# Side-chain substitutions in a minibinder against phytanoyl-CoA dioxygenase

The target is phytanoyl-CoA dioxygenase from *Pseudoalteromonas luteoviolacea*.

Target sequence: MTQLAAHLLGRKAYLVRAILFNKSASNNWAVPWHQDKTVSVSQQFFMKGWRSWSIKEGVHHAQPSIDFLNQMVTLRLHLNDTDRKNGCLKVIPASHQLGLLSVGAIKTCVEKQSAFNCKMSTGGLLAMRPRLLHCSEKLLSPSQRSVVHLEYSCFELPMGIFWA

Starting binder sequence: MSPEEELERLRKRLKEALENGGSPEELVRLFEALLRVGRSFDAEDRSAFMRGLLRELDRFRRRSNRPFREVLGDAPEILEDFDFNR

Co-folded model of the target and the binder:
């Protein structure tokens, strides 16, 4: 996966974040349309265009510059088959090219554009950009949807600072 | 048991489950447990932990021999037979 991320970014890739998304009968909720805008690091640092710094439970969060977000790719590894019925990812194709959108602009875009349902098989790998508009629905039947979400960047953090 | 010891136990279990064709449910539980233990590490040690986890995910993907899907252009597409170890 890291080698795929490096290929897509055109240079050495670093893992930024790993998240397991696990929908089940006991943890079944919809994710509204959004763009991924934030990252987490071990400490705050100065970088032009990085803003909205905060601390939660010892982890520093920030909204990086648009140029940084353009140096990211997300890989999603599917641990089971996904389709509409178990909340597969829905995207607005090419929406990563629209920049960072306000809540109102997202609503307008979603109303005017057709969504694509990203049906995936077990072991299937999906690549996307953080600014791609995406959402997911609730499970429609007693099933499970489990996805390993991996964010990569070719950006090198300042010495002594780590992705969190 | 220390977080390092628990991590190594979980990685060994994941390797065994992958080698023996473990169920998707077992693999999910093991990945969830590994991610939970990894959050107890400081950020520096977490980097080393994440590299180990990525090796196990790469093994899982290779054994599955599944299509790659890219959603980077104007329309999503499926990329067949992706192998980065060539």
């Amino acid at each position: 996966m890291t080698q795929l991320a490096a290929h897509l970014l055109g240079r050495k890739a670093y893992l930024v974040r790993a998240i397991l998304f696990n929908k089940s009968a006991s943890n079944n909720w919809a994710v509204p349309w959004h763009q991924d805008k934030t990252v987490s690091v071990s400490q705050q640092f100065f970088m032009k265009g990085w803003r909205s710094w905060s601390i939660k439970e010892g982890v520093h969060h920030a909204q990086p510059s648009i140029d940084f977000l353009n140096q990211m790719v997300t890989l999603r590894l599917h641990l089971n088959d996904t389709d509409r019925k178990n909340g597969c990812l829905k995207v607005i194709p090419a929406s990563h090219q629209l920049g960072l959108l306000s809540v109102g602009a997202i609503k307008t875009c979603v109303e005017k554009q057709s969504a694509f349902n990203c049906k995936m098989s077990t072991g299937g790998l999906l690549a996307m950009r953080p600014r791609l508009l995406h959402c997911s629905e609730k499970l429609l039947s007693p099933s499970q949807r489990s996805v390993v979400h991996l964010e990569y960047s070719c950006f090198e953090l300042p010495m002594g600072i780590f992705w969190a | 048991m220390s977080p390092e010891e628990e991590l190594e136990r979980l990685r060994k279990r994941l390797k065994e489950a992958l080698e023996n064709g473990g169920s998707p449910e077992e693999l999910v539980r093991l990945f969830e447990a590994l991610l939970r233990v990894g959050r107890s590490f400081d950020a520096e040690d977490r980097s080393a932990f994440m590299r180990g986890l990525l090796r196990e995910l790469d093994r899982f993907r290779r054994r599955s021999n599944r299509p790659f899907r890219e959603v980077l252009g104007d329309a999503p597409e499926i990329l067949e037979d992706f192998d980065f170890n060539r």

All structures and outcomes described here are computed predictions, with no measurement of affinity behind them.

## Helix 3 of the binder

The first mutant, R61E, reverses a charge in helix 3. Binder Arg61 has no assignable contacts, because the starting design cannot be placed on the target with confidence. The mutant comes out behind in the prediction, and the starting design is kept. Its placement is also uncertain, so no contact explains the loss.

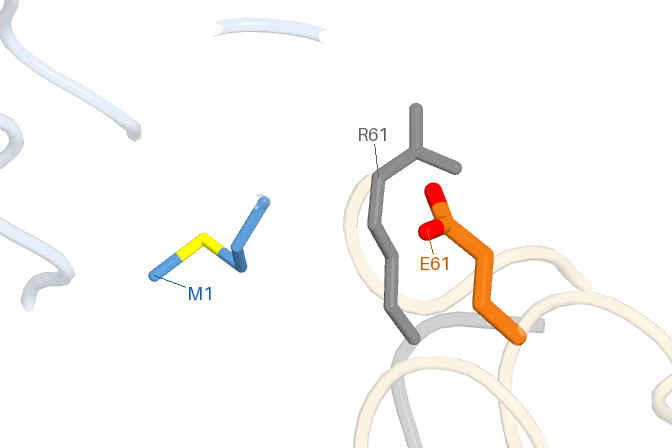
R61E near target Met1, with the old binder laid onto the new pose and, as in all close-ups, the old side chain gray, the new one orange and target residues blue. The close-ups each come from a single predicted structure, whose polar contacts are dashed; the discussion ignores those that don't recur across predictions.

S64A removes the hydroxyl from binder Ser64, whose partners are likewise undefined. The prediction puts this mutant ahead, making it the best design so far. The binder now has a defined position, with Ala64 grazing target Thr122 and Gly123. Alanine favors helices more than serine does, so a steadier helix 3 may matter more than this light contact.

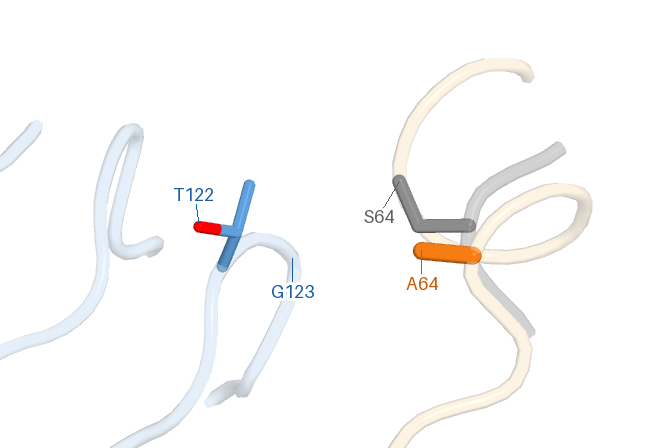
S64A beside target Thr122 and Gly123.

R46K exchanges binder Arg46, which lightly touches target Ala164, for another positive residue. This mutant falls behind in the prediction, and arginine stays. The binder no longer settles reliably on the target, suggesting that charge alone does not replace arginine's reach or its broad guanidinium group.

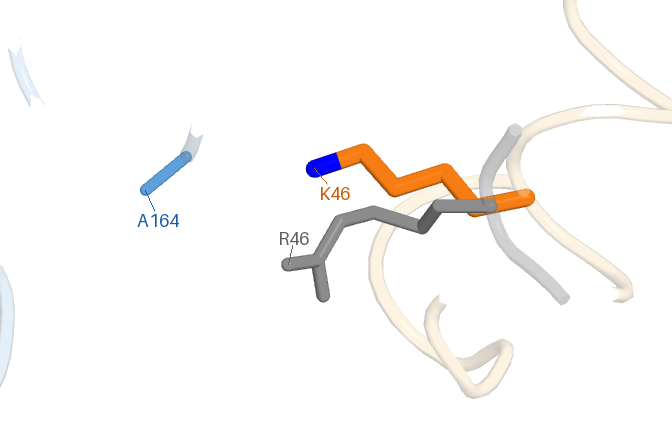
R46K beside target Ala164.

## Helix 2 and the binder's loops

The next mutant combines P24T in helix 2 with G73Y, D74L and F84L in loops. Binder Pro24 rests on target Asn80, and binder Phe84 on target Leu4. Binder Gly73 shares a backbone hydrogen bond with target Ala94, while binder Asp74 brushes target Pro93 and Ala94. The combination comes out ahead in the prediction, and all four substitutions are carried forward. Thr24 now meets target Gln144 as well as Asn80, and Leu84 keeps the nonpolar contact with target Leu4. Tyr73 only skims target His96 and Gln97, and Leu74 has no lasting partner. The wider contact at position 24 may help, but its share cannot be separated from the rest.

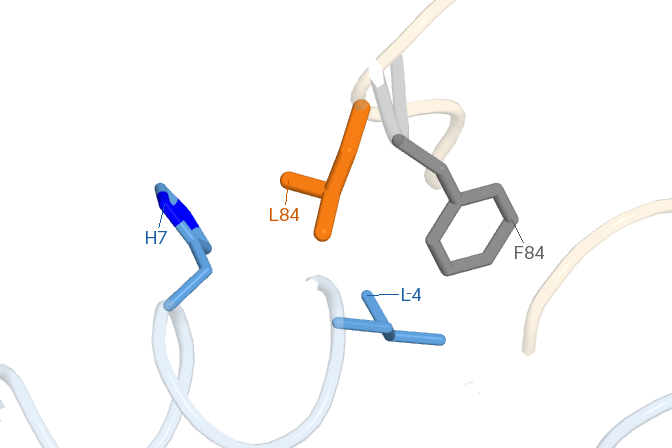
F84L near target Leu4 and His7, with the old binder laid onto the new pose.

T24D, V28A and E32D all alter helix 2, where Thr24 lies against target Asn80 and Gln144, Val28 against target Leu20 and Asn22, and Glu32 against target Leu20. In the prediction this mutant trails the best design so far and is dropped. Asp24 retains only target Asn80, Ala28 grazes target Leu20, Asn22, Gln144 and Ser146, and Asp32 scarcely reaches target Leu20. Together the substitutions probably loosen the packing along this helix face.

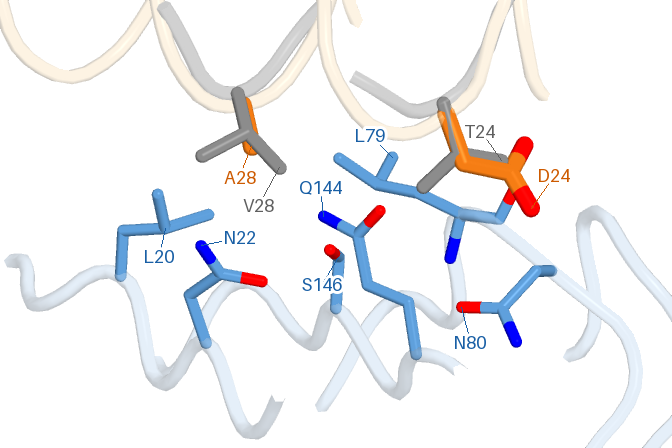
T24D and V28A among target Leu20, Asn22, Leu79, Asn80, Gln144 and Ser146.

F31W, E70F and V71W introduce larger aromatic side chains. Binder Phe31 sits on target Leu20 and Val148, and binder Glu70 lightly touches target Leu8 and Ala127. Binder Val71 makes a backbone hydrogen bond with target Ala127 and leans on target Met128 and Leu132. The mutant comes out far behind in the prediction and is discarded. It has no dependable placement, possibly because the added rings crowd surfaces that already meet.

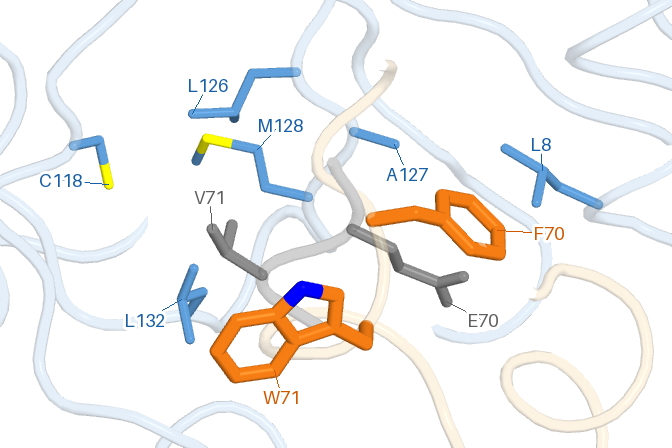
V71W and E70F laid onto the earlier design's pose, near target Leu8, Cys118, Leu126, Ala127, Met128 and Leu132.

Another mutant joins V28W and F82Q to E70Y and V71Y. Binder Glu70 and Val71 begin with the contacts just described, while Val28 packs against target Leu20 and Asn22, and Phe82, in helix 4, against target His7. The prediction places it far behind, so none of the substitutions is kept. Again no reliable complex emerges. Both mutants with an aromatic residue at position 71 fare badly, which hints at limited room there, although neither isolates that change.

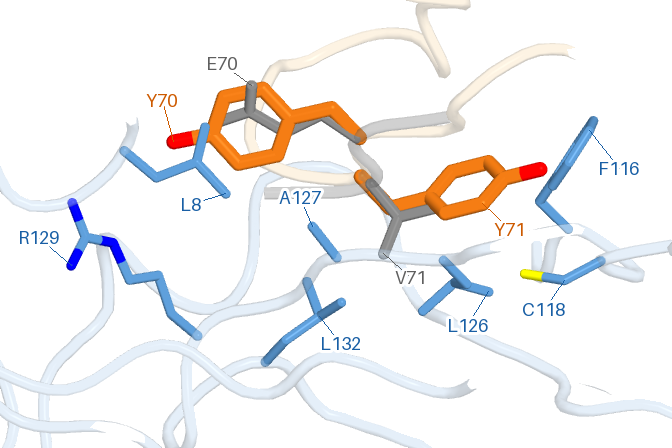
V71Y and E70Y near target Leu8, Phe116, Cys118, Leu126, Ala127, Arg129 and Leu132.

F31Y, L54M and R66F span helix 2, helix 3 and the following loop. Binder Phe31 contacts target Leu20 and Val148, and binder Leu54 contacts target Leu150. Binder Arg66 lies along target Ser121, Gly123 and Gly124 and hydrogen-bonds to the backbone of target Thr122. This set finishes far behind in the prediction and is set aside. The binder's position becomes uncertain. A hydroxyl on a nonpolar patch and the loss of arginine's hydrogen bond are both plausible costs, and the more flexible methionine may contribute.

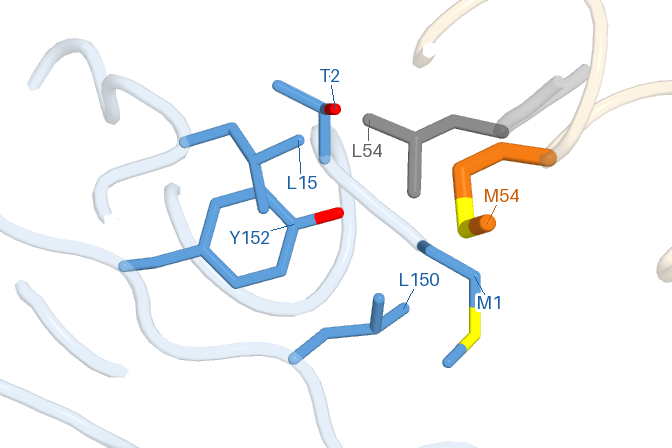
L54M among target Met1, Thr2, Leu15, Leu150 and Tyr152.

## The target's strands and the loop after helix 3

E32D, L35I and M50R change residues facing the target's strands. Binder Glu32 packs against target Leu20, binder Leu35 just reaches target Ala18 and Leu20, and binder Met50 rests on target Leu15. The mutant comes out ahead in the prediction and becomes the best design so far. Arg50 preserves the packing and adds hydrogen bonds to the backbones of target Leu15 and Trp163, as suits a long side chain with a polar tip. Ile35 settles onto target Leu20, while Asp32 only grazes it.

The binder also shifts. Its Val28 gains target Leu79 and Ser146, its Phe31 trades target Leu20 for Leu79, and its Thr24 leaves target Asn80 and Gln144. The new hydrogen bonds and the repacking could both contribute, so no single substitution takes the credit.

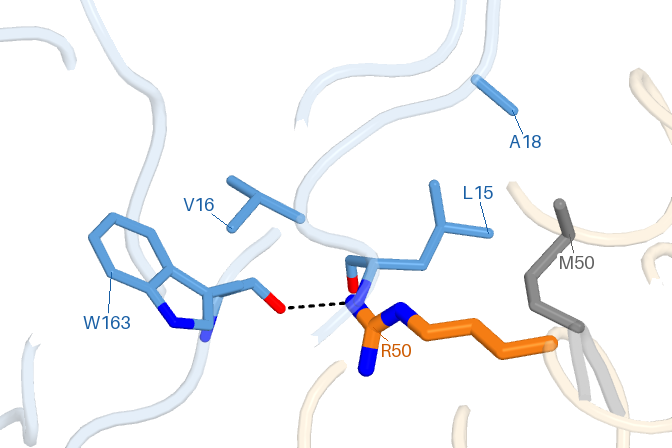
M50R beside target Leu15, Val16, Ala18 and Trp163.

F68Y adds a hydroxyl to binder Phe68, a loop residue lying on target Leu125. The prediction leaves this mutant far behind, and phenylalanine is retained. Tyr68 touches target Leu4 as well as Leu125, but the binder moves. Its Ala43 gains target Phe162, and its Asp81 packs against and hydrogen-bonds to target His96. Meanwhile, binder Leu54 loses target Leu15, binder Leu72 loses target Met120, and binder Glu70 loses a backbone hydrogen bond with target Leu125. Accommodating a hydroxyl among leucines seems to cost more than the new contacts repay.

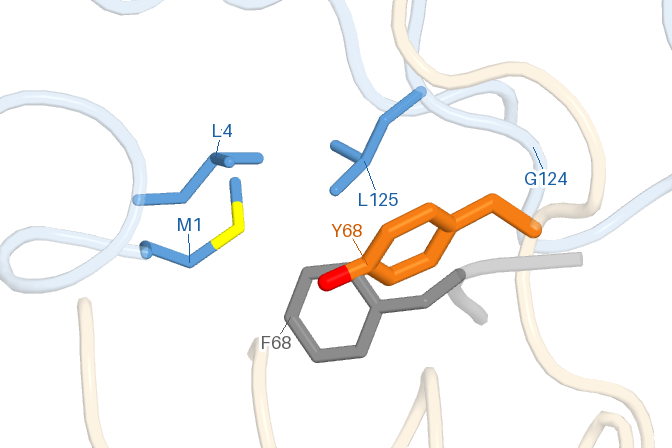
F68Y near target Met1, Leu4, Gly124 and Leu125.

R50Y replaces binder Arg50, which packs against target Leu15 and bonds to the backbones of target Leu15 and Trp163. The two designs come out about level in the prediction, and arginine stays. Tyr50 covers target Leu15 and Val16 and hydrogen-bonds to the Val16 backbone, while binder Leu72 loses its packing on target Leu126. Nonpolar contact combined with a bond to the target backbone may matter more here than positive charge.

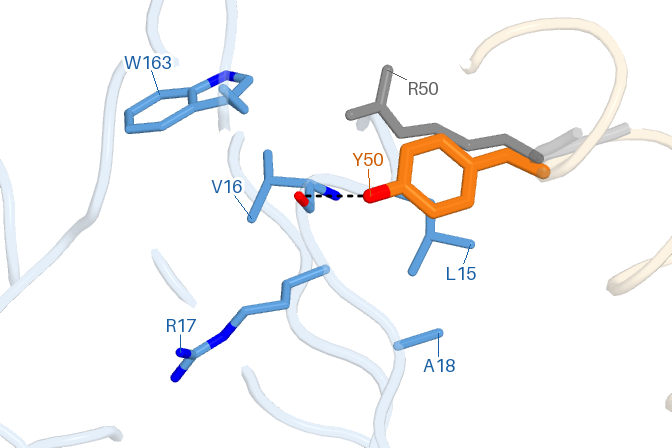
R50Y beside target Leu15, Val16, Arg17, Ala18 and Trp163.

L74E puts a charge in place of binder Leu74, which in the current pose lies against target Val91, Leu126 and Leu132. This mutant moves ahead in the prediction and is carried forward. Glu74 has no persistent target contact, and binder Glu70 loses its backbone hydrogen bond with target Leu125. The contacts do not explain the gain, although glutamate may suit a loop position that can face solvent.

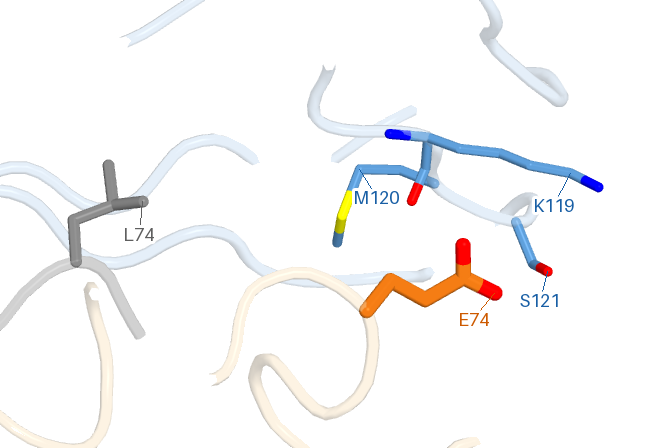
L74E near target Lys119, Met120 and Ser121, with the old binder laid onto the new pose.

## The helix faces and the margins of the interface

I35V, F60R, A75W and R86H are made together. Binder Ile35 rests on target Leu20, and binder Phe60 on target Leu77, Leu79 and Thr122, whereas the binder's Ala75 and Arg86 have no regular partners. The mutant lands far behind in the prediction and is not kept. No trustworthy pose remains. Placing a charge against the target's leucines at binder position 60 is a likely cause, though the other substitutions cannot be excluded.

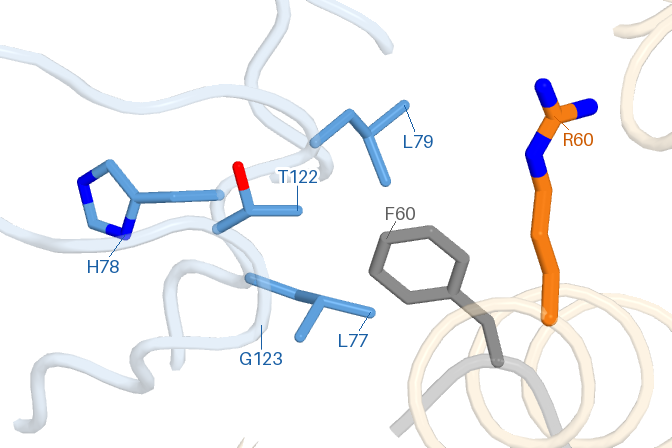
F60R among target Leu77, His78, Leu79, Thr122 and Gly123.

A43V, R50M, R66K and E74D alter helix 3 and the loop beyond it. Binder Ala43 skims target Ser42, Phe162 and Trp163, and binder Arg66 skims target Ser121, Thr122 and Gly123. Binder Arg50 engages target Leu15 and Trp163, while Glu74 has no steady partner. The prediction puts this mutant far behind, leaving the best design so far unchanged. Val43 packs against target Ser42 and Ala164, Lys66 packs against target Gly123, and Asp74 stays free. Met50 keeps target Leu15 but lacks the hydrogen bonds, and binder Arg46 loses target Ala164. These losses may outweigh the added packing.

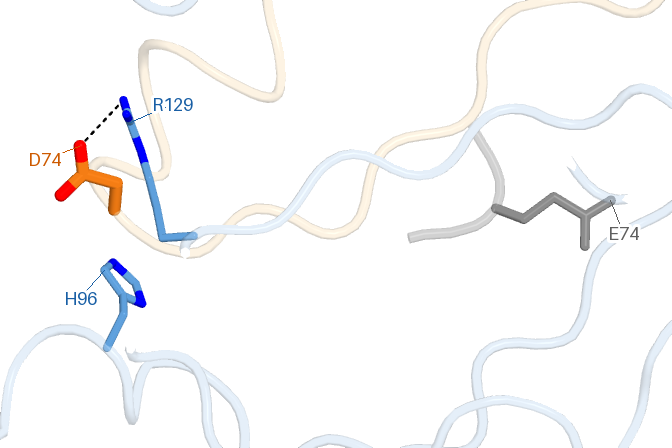
E74D near target His96 and Arg129, with the old binder laid onto the new pose.

In the mutant carrying R46K, P67K and E74D, only binder Arg46 starts with a stable contact, on target Ala164. It comes out far behind in the prediction and is dropped. Lys46 holds that contact, and neither Lys67 nor Asp74 finds one, but the pose shifts and binder Ala43 settles against target Ser42. These contacts offer no clear reason for so large a loss; a change in loop shape is one possibility.

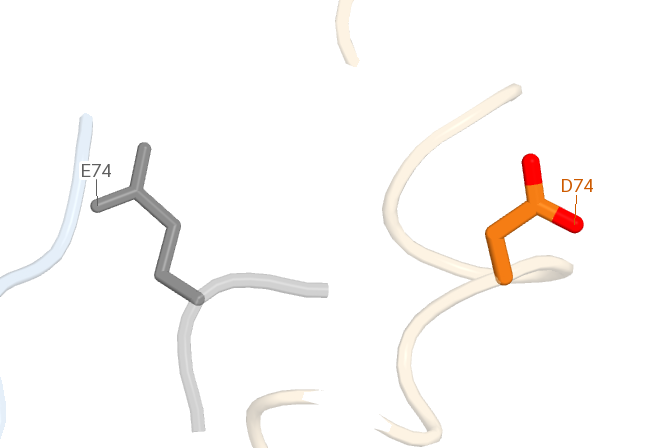
E74D with the old binder laid onto the new pose and no target residue close enough to draw.

V28S, A75Y, I78W and D81N pair a substitution in helix 2 with others in and near helix 4. Binder Val28 lies on target Leu79 and Ser146, while binder Ala75, Ile78 and Asp81 make no sustained target contact. In the prediction the mutant falls far behind, and it is not carried forward. It cannot be positioned with confidence. Serine may give up useful nonpolar packing, or the new aromatic rings may disturb the binder's own fold.

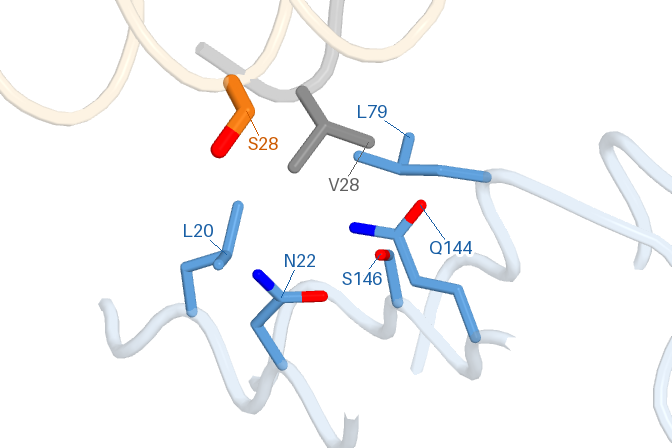
V28S laid onto the earlier design's pose, near target Leu20, Asn22, Leu79, Gln144 and Ser146.

P67K alone replaces binder Pro67, which has no lasting contact with the target. The mutant comes out far behind in the prediction, and proline remains. With lysine the binder has no well-defined placement. Proline restricts the backbone and may hold the loop after helix 3 in a shape that presents its neighbors to the target. This could also account for the loss when P67K accompanies R46K and E74D.

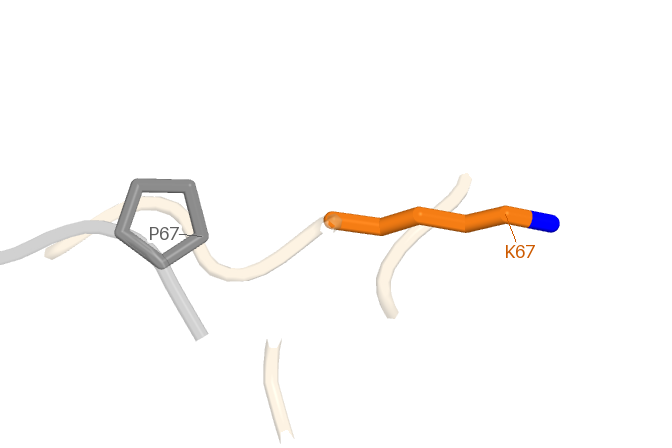
P67K laid onto the earlier design's pose, with no target residue close enough to draw.

## The interface as a whole

The best design overall is the L74E mutant, which comes out far ahead of the starting design in the prediction and has a confidently modelled interface. It differs from the start by P24T, E32D, L35I, M50R, S64A, G73Y, D74E and F84L.

Final binder sequence: MSPEEELERLRKRLKEALENGGSTEELVRLFDALIRVGRSFDAEDRSAFRRGLLRELDRFRRRANRPFREVLYEAPEILEDFDLNR

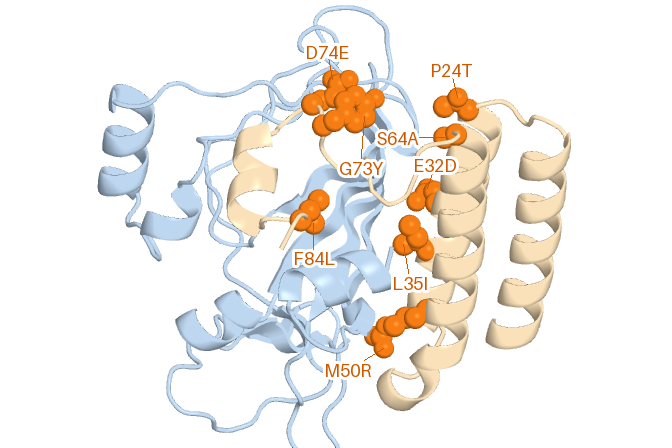
The final complex, with the target pale blue, the binder pale orange and side chains that differ from the start as orange spheres.

The predictions favor a binder that covers the target's leucine-rich strands with nonpolar side chains. In helix 2, Val28 and Phe31 meet target Leu79, and Ile35 joins Asp32 on target Leu20. In helix 3, Leu54 covers target Leu15, Leu57 reaches target Met1, Leu77, Val148 and Leu150, and Phe60 and Arg61 share target Leu77. From the binder's loops, Phe68, Val71 and Leu84 gather on target Leu4, while Leu72 lies on target Met120, Leu126 and Ala127.

Around this surface, the favored polar contacts are to the target backbone. Binder Asp58 bonds to target Met1, and position 50 suits a side chain that both packs and donates a hydrogen bond, either arginine or tyrosine. Binder Glu44 and Arg46 rest on target Phe162 and Ala164, respectively. Single substitutions also favor arginine over lysine at binder position 46, alanine over serine at 64, proline over lysine at 67 and glutamate over leucine at 74, although the last three have little or no target contact.

The predictions weigh most clearly against tyrosine at binder position 68 and lysine at 67. With less certainty, because the substitutions come in groups, they also disfavor large aromatic residues at 70 and 71, a charge at 60, and replacing Val28 with something smaller or much larger.